Client: The target is an archaeal DUF1801 domain-containing protein: MNQGDSMKNESLLSIWIEAKEVIEPLCEGLPVLTDEPGDWRVETPSGRPFITLRIQKSHVGLYLLPMYYHPHIRPQSMDAYLKGKSTFRFVRTKPLPVDGIQDIIERARAMIGTY

The starting antibody Fv, numbered sequentially along each chain, is: VH: QVQLQQSGAELVKPGASVKLSCKASGYTTTAALFYWVKQRPGQGLEWIGEIFTSSGDTNFNEKFKSKATLTVDKSSSTAYMQLSSLTSEDSAVYYCTRLGEKIYWGQGTLVTVSA VL: DIQMTQSPASLSVSVGETVTITCRASENIYNFLAWYQQKQGKSPQLLVYAASKLADGVPSRFSGSGSGTQYSLKINSLQSEDFGSYYCQHLFNGAYTFGGGTKLEIK

This is the structural model for those sequences.
Amino acid sequence: MNQGDSMKNESLLSIWIEAKEVIEPLCEGLPVLTDEPGDWRVETPSGRPFITLRIQKSHVGLYLLPMYYHPHIRPQSMDAYLKGKSTFRFVRTKPLPVDGIQDIIERARAMIGTY
Amino acid sequence: QVQLQQSGAELVKPGASVKLSCKASGYTTTAALFYWVKQRPGQGLEWIGEIFTSSGDTNFNEKFKSKATLTVDKSSSTAYMQLSSLTSEDSAVYYCTRLGEKIYWGQGTLVTVSA
Amino acid sequence: DIQMTQSPASLSVSVGETVTITCRASENIYNFLAWYQQKQGKSPQLLVYAASKLADGVPSRFSGSGSGTQYSLKINSLQSEDFGSYYCQHLFNGAYTFGGGTKLEIK
């Protein structure tokens, strides 16, 4: 890995760590499938995917299974970070939307009783 | 175990308003969706609308959008529904429901609209 | 809004019989379906969630099945305490509408 890739990964790793610190307390009691630097995955109690927080090529991605099935739960405050239907993307050039992340994770967690 | 305690029966005159309450206790997570259900005597169940505890954001069945107002007190985990401009069509039992890691129902509140 | 068509509207059956109640959704609800029992004068009680998962304390003679738009509640070897009304509810993507109900009466 060259220095350019290491610097990009370091920047993305910093974003990923900051996001995980916001999200992880909101997932207390849920099974953790993967807990590695740059790849954190949480399941529902029944073993279905719930949250995936991963470093991607150019961003940190947050995928939420409940948002895929219940797009109506998404707060408008997160629209600027949305890519596609079910993924938020975080990049160095935008502030991390801490309050919006807390809101969407809590809404997603409220959906667990449906599945 | 989560328990939902609804406020007591209401006897009201046409044209008045009423505010019903639903207090949750025994929950392990504060992240929840409350929704309300109407049941007229001898009739089925109608979904009225919902409110997220995280944000206070609401969604309504269009039929009830001008009839019902939903609020929540996040610190006490108490949901409220106000019904306005009451008519005999509003005489019903009203249930609150809390969706979180499981689905729980309150005992219902009877509202009787009588001249 | 997703429409839930529940059938039959009523059944008259004897203790010990097997009963099947069905719900059809107007679009795919991806197994986000609950079944409730309601006794006269009481609140609805959750029987099944996620189409096929029994709620805590529900007897094993109850079972849910289905996928897509077609779902069923089955009651094996009906007991006297099983008479009452039954409702399905979808819990997919908001506007969580109910089926019209099934009144289960003793023959």

Consultant: All structures and binding effects here are model predictions, not experimental findings.

Client: What happens with lysine in place of heavy-chain Ser54, asparagine for heavy-chain Ser55, leucine for light-chain Asn93 and isoleucine for light-chain Tyr96?

Consultant: This candidate ranks far worse. In CDR-H2, the lysine forms a salt bridge with target Glu106, but the serines' hydrogen bonds to target Asp103 and Arg107 disappear. In CDR-L3, isoleucine cannot keep tyrosine's bond to target His72. These polar losses may outweigh the gain.

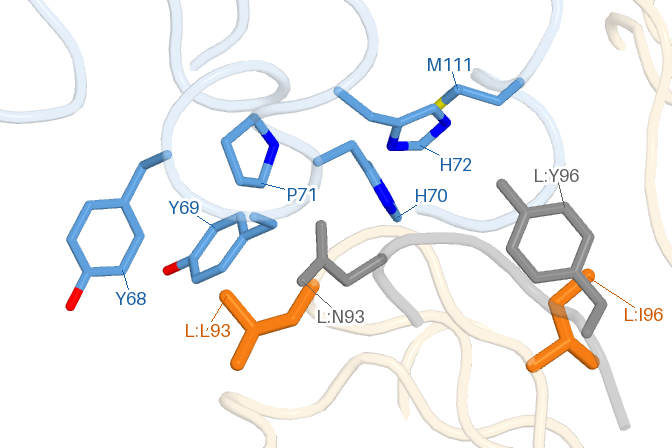
Light-chain Leu93 and Ile96 near target His70, Pro71 and His72, with old side chains gray, new ones orange and target residues blue. Here and below, any dashes link polar atoms that lie close in one sampled model; the text counts only contacts that most of the models share.

Client: And serine in place of heavy-chain Asp57, tyrosine for heavy-chain Glu101, glycine for light-chain Asn93 and serine for light-chain Gly94?

Consultant: It underperforms badly in silico and cannot be placed reliably. Removing the salt bridge from CDR-H2 Asp57 to target Arg107 is a plausible cause, though no substitution is isolated.

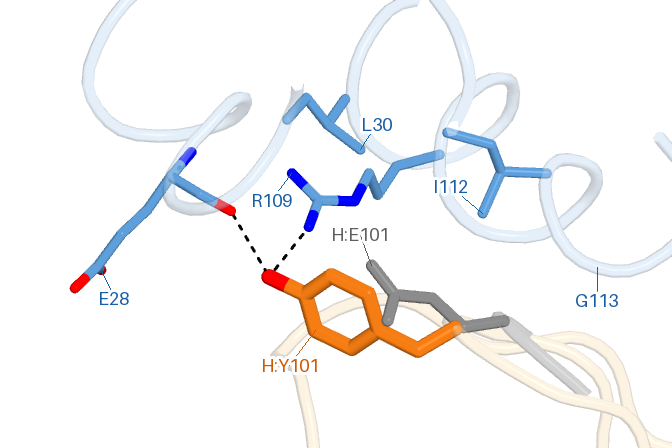
Tyrosine replacing heavy-chain Glu101 near target Arg109, Ile112 and Gly113.

Client: How about valine in place of heavy-chain Leu33, alanine for heavy-chain Gly100, valine for light-chain Phe92 and arginine for light-chain Tyr96?

Consultant: Predicted affinity is much lower, and the binding arrangement is uncertain. The original residues meet target Met111, Gly113, Tyr69 and His72 respectively, so the set disturbs contacts from both chains.

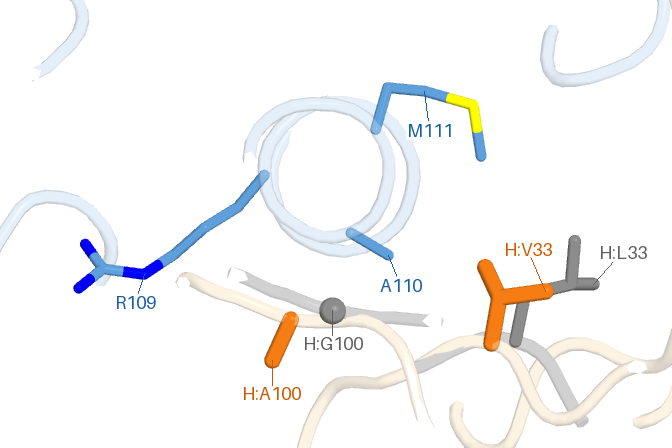
Heavy-chain Ala100 and Val33 near target Arg109, Ala110 and Met111.

Client: What about just lysine in place of heavy-chain Phe52?

Consultant: That is expected to hurt greatly, with no dependable complex emerging. The CDR-H2 ring lies against target Ile73 and Arg107. Lysine probably loses that flat surface while bringing positive charge near the arginine.

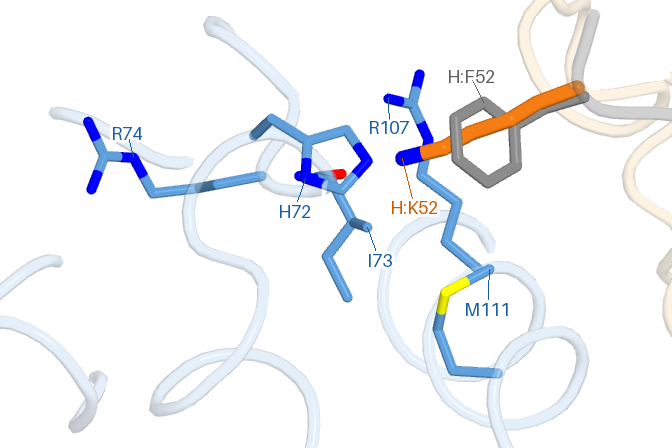
Lysine replacing heavy-chain Phe52, overlaid on the earlier pose, near target Ile73 and Arg107.

Client: Tyrosine in place of heavy-chain Leu99?

Consultant: The modelled interface deteriorates. This CDR-H3 leucine nestles against target Met111, Gly113 and Thr114, whereas tyrosine keeps only Thr114. The larger, rigid ring seems a poorer fit.

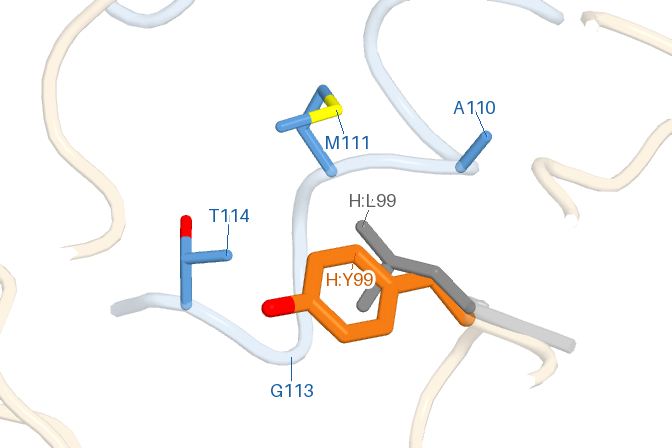
Tyrosine replacing heavy-chain Leu99 near target Met111, Gly113 and Thr114.

Client: Tyrosine in place of light-chain Phe92?

Consultant: This ranks better and becomes the working design. The CDR-L3 ring still rests on target Tyr69. New hydrogen bonds link heavy-chain Gly100 and light-chain Asn93 to the backbone of target Ala110 and His72 respectively. The hydroxyl has no evident partner, so the benefit may be indirect.

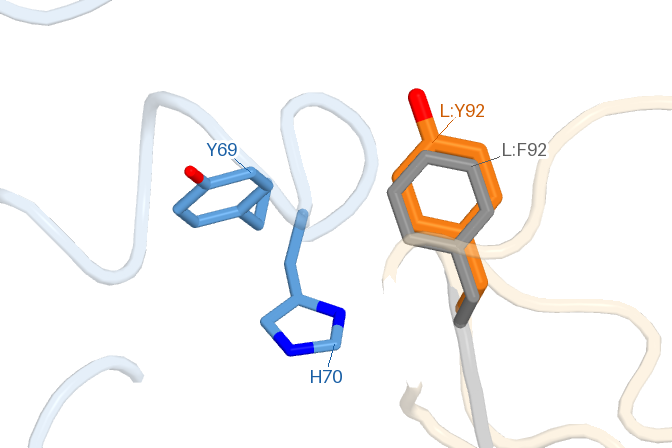
Tyrosine replacing light-chain Phe92 beside target Tyr69 and His70.

Client: Next, valine in place of heavy-chain Ala31, leucine for heavy-chain Asn59, lysine for heavy-chain Glu101 and histidine for light-chain Tyr49?

Consultant: The candidate ranks far below the working design. In CDR-H1, valine keeps alanine's contact with target Glu106 but loses Arg109. Reversing the CDR-H3 glutamate's charge removes a salt bridge to that same arginine, and the framework histidine gives up tyrosine's contact with target Tyr115. Any of these could contribute.

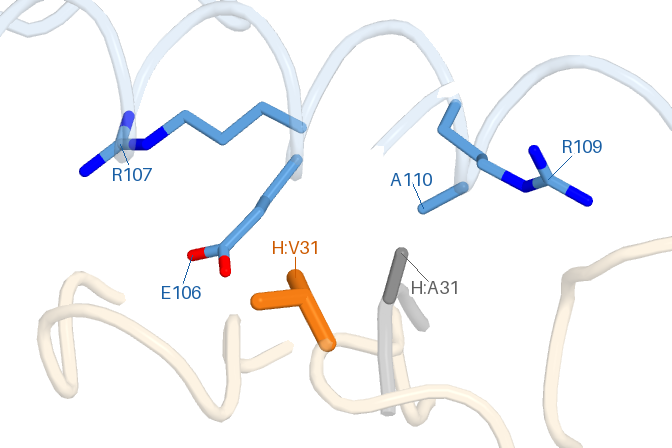
Valine replacing heavy-chain Ala31 near target Glu106 and Arg109.

Client: Glutamine in place of light-chain Tyr92?

Consultant: Predicted affinity is about the same, so tyrosine stays. Glutamine trades ring packing against target Tyr69 for a hydrogen bond to its backbone, and its own backbone bonds to target His70. Polar contacts can apparently compensate for the ring.

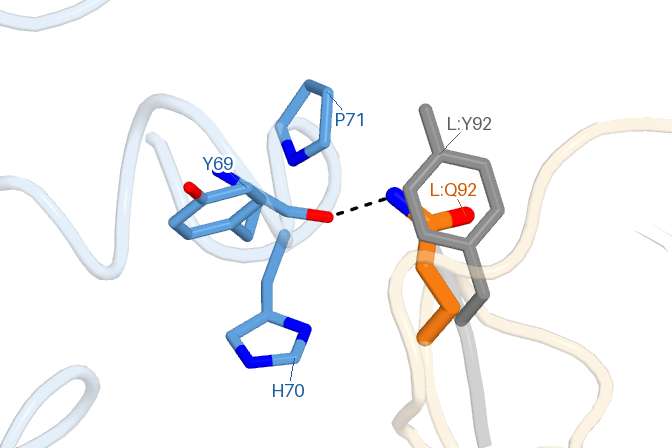
Glutamine replacing light-chain Tyr92 near target Tyr69, His70 and Pro71.

Client: Arginine in place of heavy-chain Gly100?

Consultant: The modelled interface deteriorates sharply. Glycine lets CDR-H3 pair with the backbone of target Ala110 and Gly113. Arginine retains only the Gly113 bond and presses against target Arg109, suggesting both crowding and repulsion.

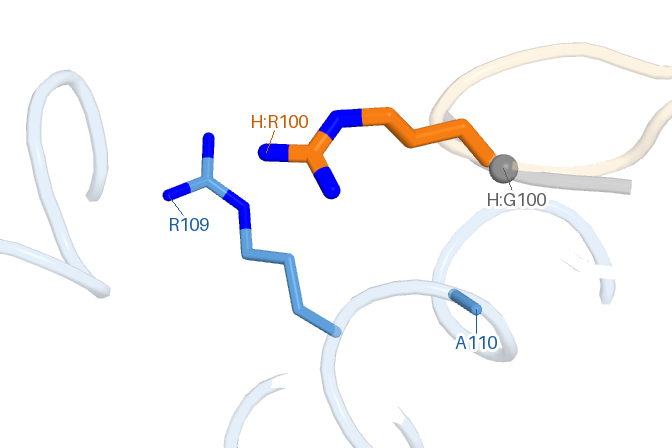
Arginine replacing heavy-chain Gly100 beside target Arg109 and Ala110.

Client: And arginine in place of heavy-chain Glu50?

Consultant: It ranks much worse. Either residue only grazes target His72, so direct contacts explain little. Nearby CDR-H2 serines lose their bonds to target Asp103 and Arg107, perhaps because the longer, oppositely charged side chain shifts the loop.

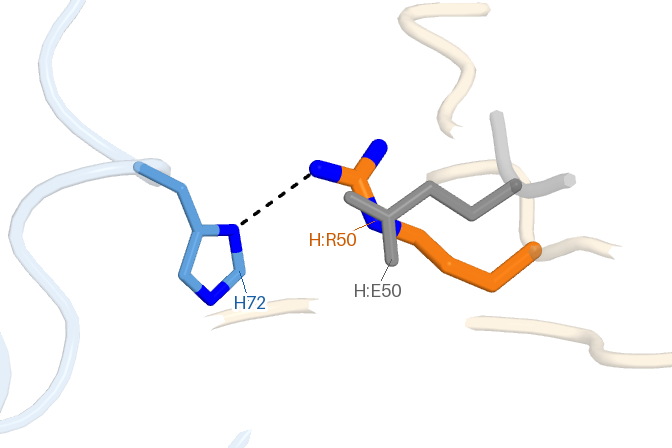
Arginine replacing heavy-chain Glu50 near target His72.

Client: What about proline in place of heavy-chain Gly100, isoleucine for light-chain Ala50, glutamate for light-chain Leu91 and serine for light-chain Tyr92?

Consultant: The set is expected to hurt severely, and its position on the target is unresolved. Proline lacks glycine's backbone hydrogen-bond donor, and glutamate puts charge where leucine meets target Thr114. Neither can be singled out.

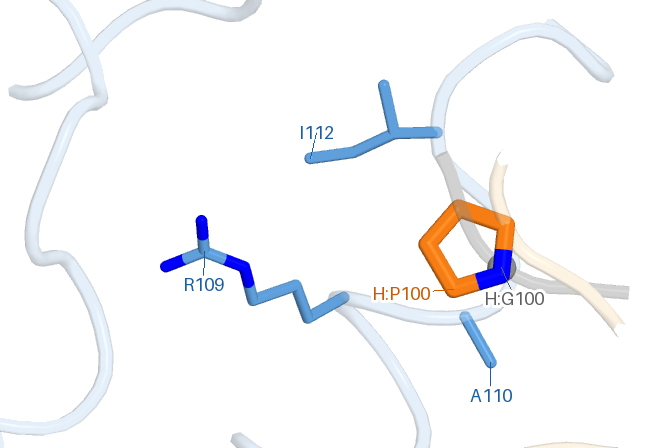
Proline replacing heavy-chain Gly100 near target Arg109, Ala110 and Ile112.

Client: Isoleucine in place of heavy-chain Ala31, aspartate for heavy-chain Gly100, phenylalanine for light-chain Tyr49 and histidine for light-chain Lys53?

Consultant: This underperforms by a wide margin in silico. Isoleucine adds contact with target Ala110, but aspartate loses glycine's backbone bond there, and both light-chain positions let go of target Tyr115. Like arginine, aspartate may simply be too large for the glycine's spot.

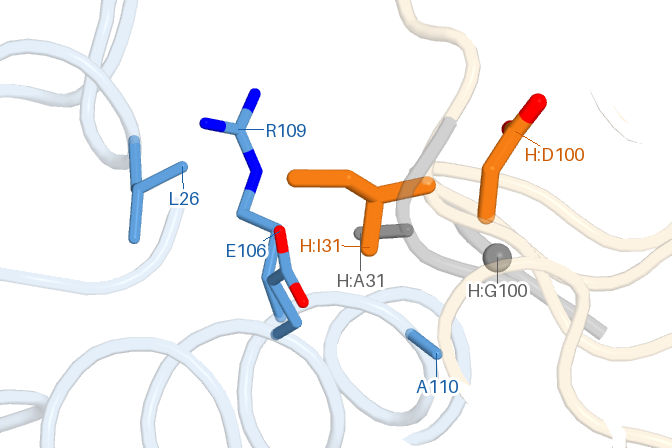
Heavy-chain Ile31 and Asp100 near target Glu106, Arg109 and Ala110.

Client: Valine in place of light-chain Phe32?

Consultant: Predicted affinity is higher, making this the working design. The smaller CDR-L1 residue keeps target Tyr69 and Thr114 but releases Tyr115. Meanwhile light-chain Tyr30 reaches target Tyr68, and the light-chain Leu91 backbone bonds to target His70. Less bulk may let neighbouring residues settle closer.

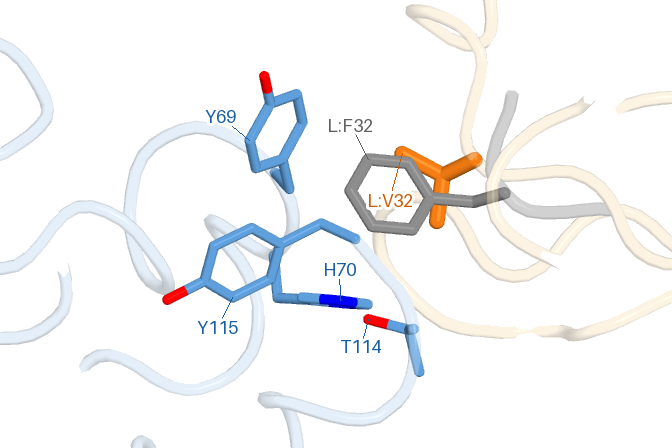
Valine replacing light-chain Phe32 near target Tyr69, Thr114 and Tyr115.

Client: Then valine in place of heavy-chain Thr53, asparagine for heavy-chain Ser54, proline for light-chain Ala95 and tryptophan for light-chain Tyr96?

Consultant: The modelled interface improves, and the working design takes all four. Asparagine adds a hydrogen bond to target Glu106. Tryptophan gives up tyrosine's bond to target His72, but its broader ring spans His72 and Met111. The valine and proline make no lasting target contact, and individual contributions remain unknown.

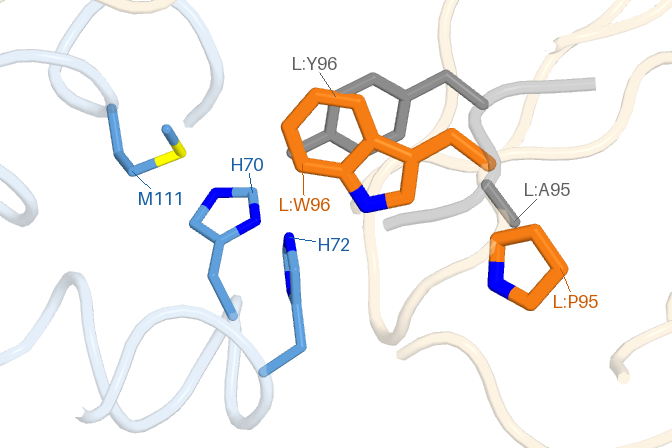
Light-chain Trp96 and Pro95 near target His70, His72 and Met111.

Client: What about serine in place of heavy-chain Asn54, phenylalanine for both light-chain Val32 and Tyr92, and tyrosine for light-chain Trp96?

Consultant: These reversions rank worse, so the working design stands. Serine also bonds to target Glu106, and light-chain Phe32 touches more of the target than valine. However, light-chain positions 96, 92 and 30 lose target Met111, Pro71 and Tyr68 respectively. The four replaced residues appear useful as a group.

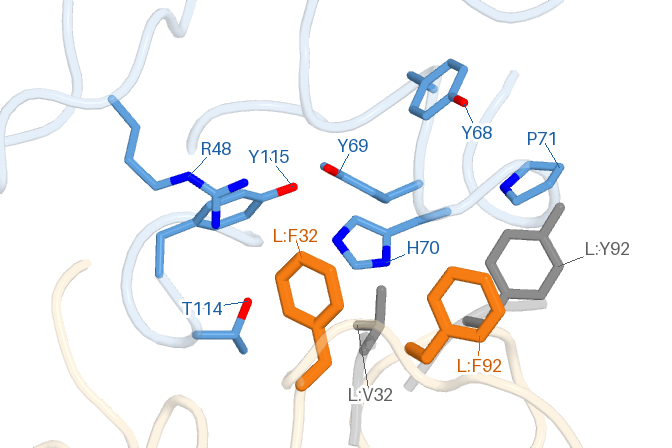
Light-chain Phe92 and Phe32 near target Tyr69, His70, Pro71 and Tyr115.

Client: Which design is best overall?

Consultant: The one carrying heavy-chain Val53 and Asn54 with light-chain Val32, Tyr92, Pro95 and Trp96. It ranks far better than the start, with a confidently predicted interface.

Its sequence is: VH: QVQLQQSGAELVKPGASVKLSCKASGYTTTAALFYWVKQRPGQGLEWIGEIFVNSGDTNFNEKFKSKATLTVDKSSSTAYMQLSSLTSEDSAVYYCTRLGEKIYWGQGTLVTVSA VL: DIQMTQSPASLSVSVGETVTITCRASENIYNVLAWYQQKQGKSPQLLVYAASKLADGVPSRFSGSGSGTQYSLKINSLQSEDFGSYYCQHLYNGPWTFGGGTKLEIK

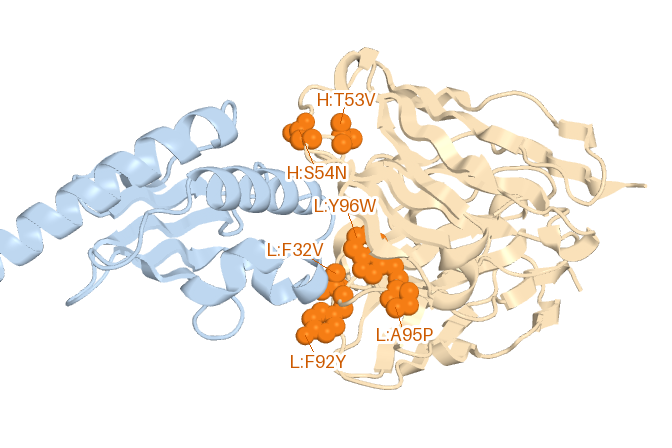
The final complex, with the target pale blue, the binder pale orange and side chains differing from the start as orange spheres.

Client: What does this target want from a binder?

Consultant: On the heavy chain, the predictions favor aromatic Phe52 against target Ile73 and Arg107, acidic Asp57 pairing with that arginine, and a hydrogen-bonding residue at 54 facing target Glu106. Leu33 and Leu99 provide aliphatic cover for target Met111, with glycine preferred at heavy-chain 100.

On the light chain, they favor compact Val32 and aromatic Tyr30 around target Tyr69, with tyrosine or glutamine at light-chain 92. Light-chain Trp96 covers target His72 and Met111, and light-chain Lys53 holds the backbone of target Tyr115, though their support comes from grouped substitutions.

They disfavor the positive side chains tried at heavy-chain 50, 52 and 100, and tyrosine at heavy-chain 99. Extra bulk that merely touches more of the target is no assurance of higher predicted affinity.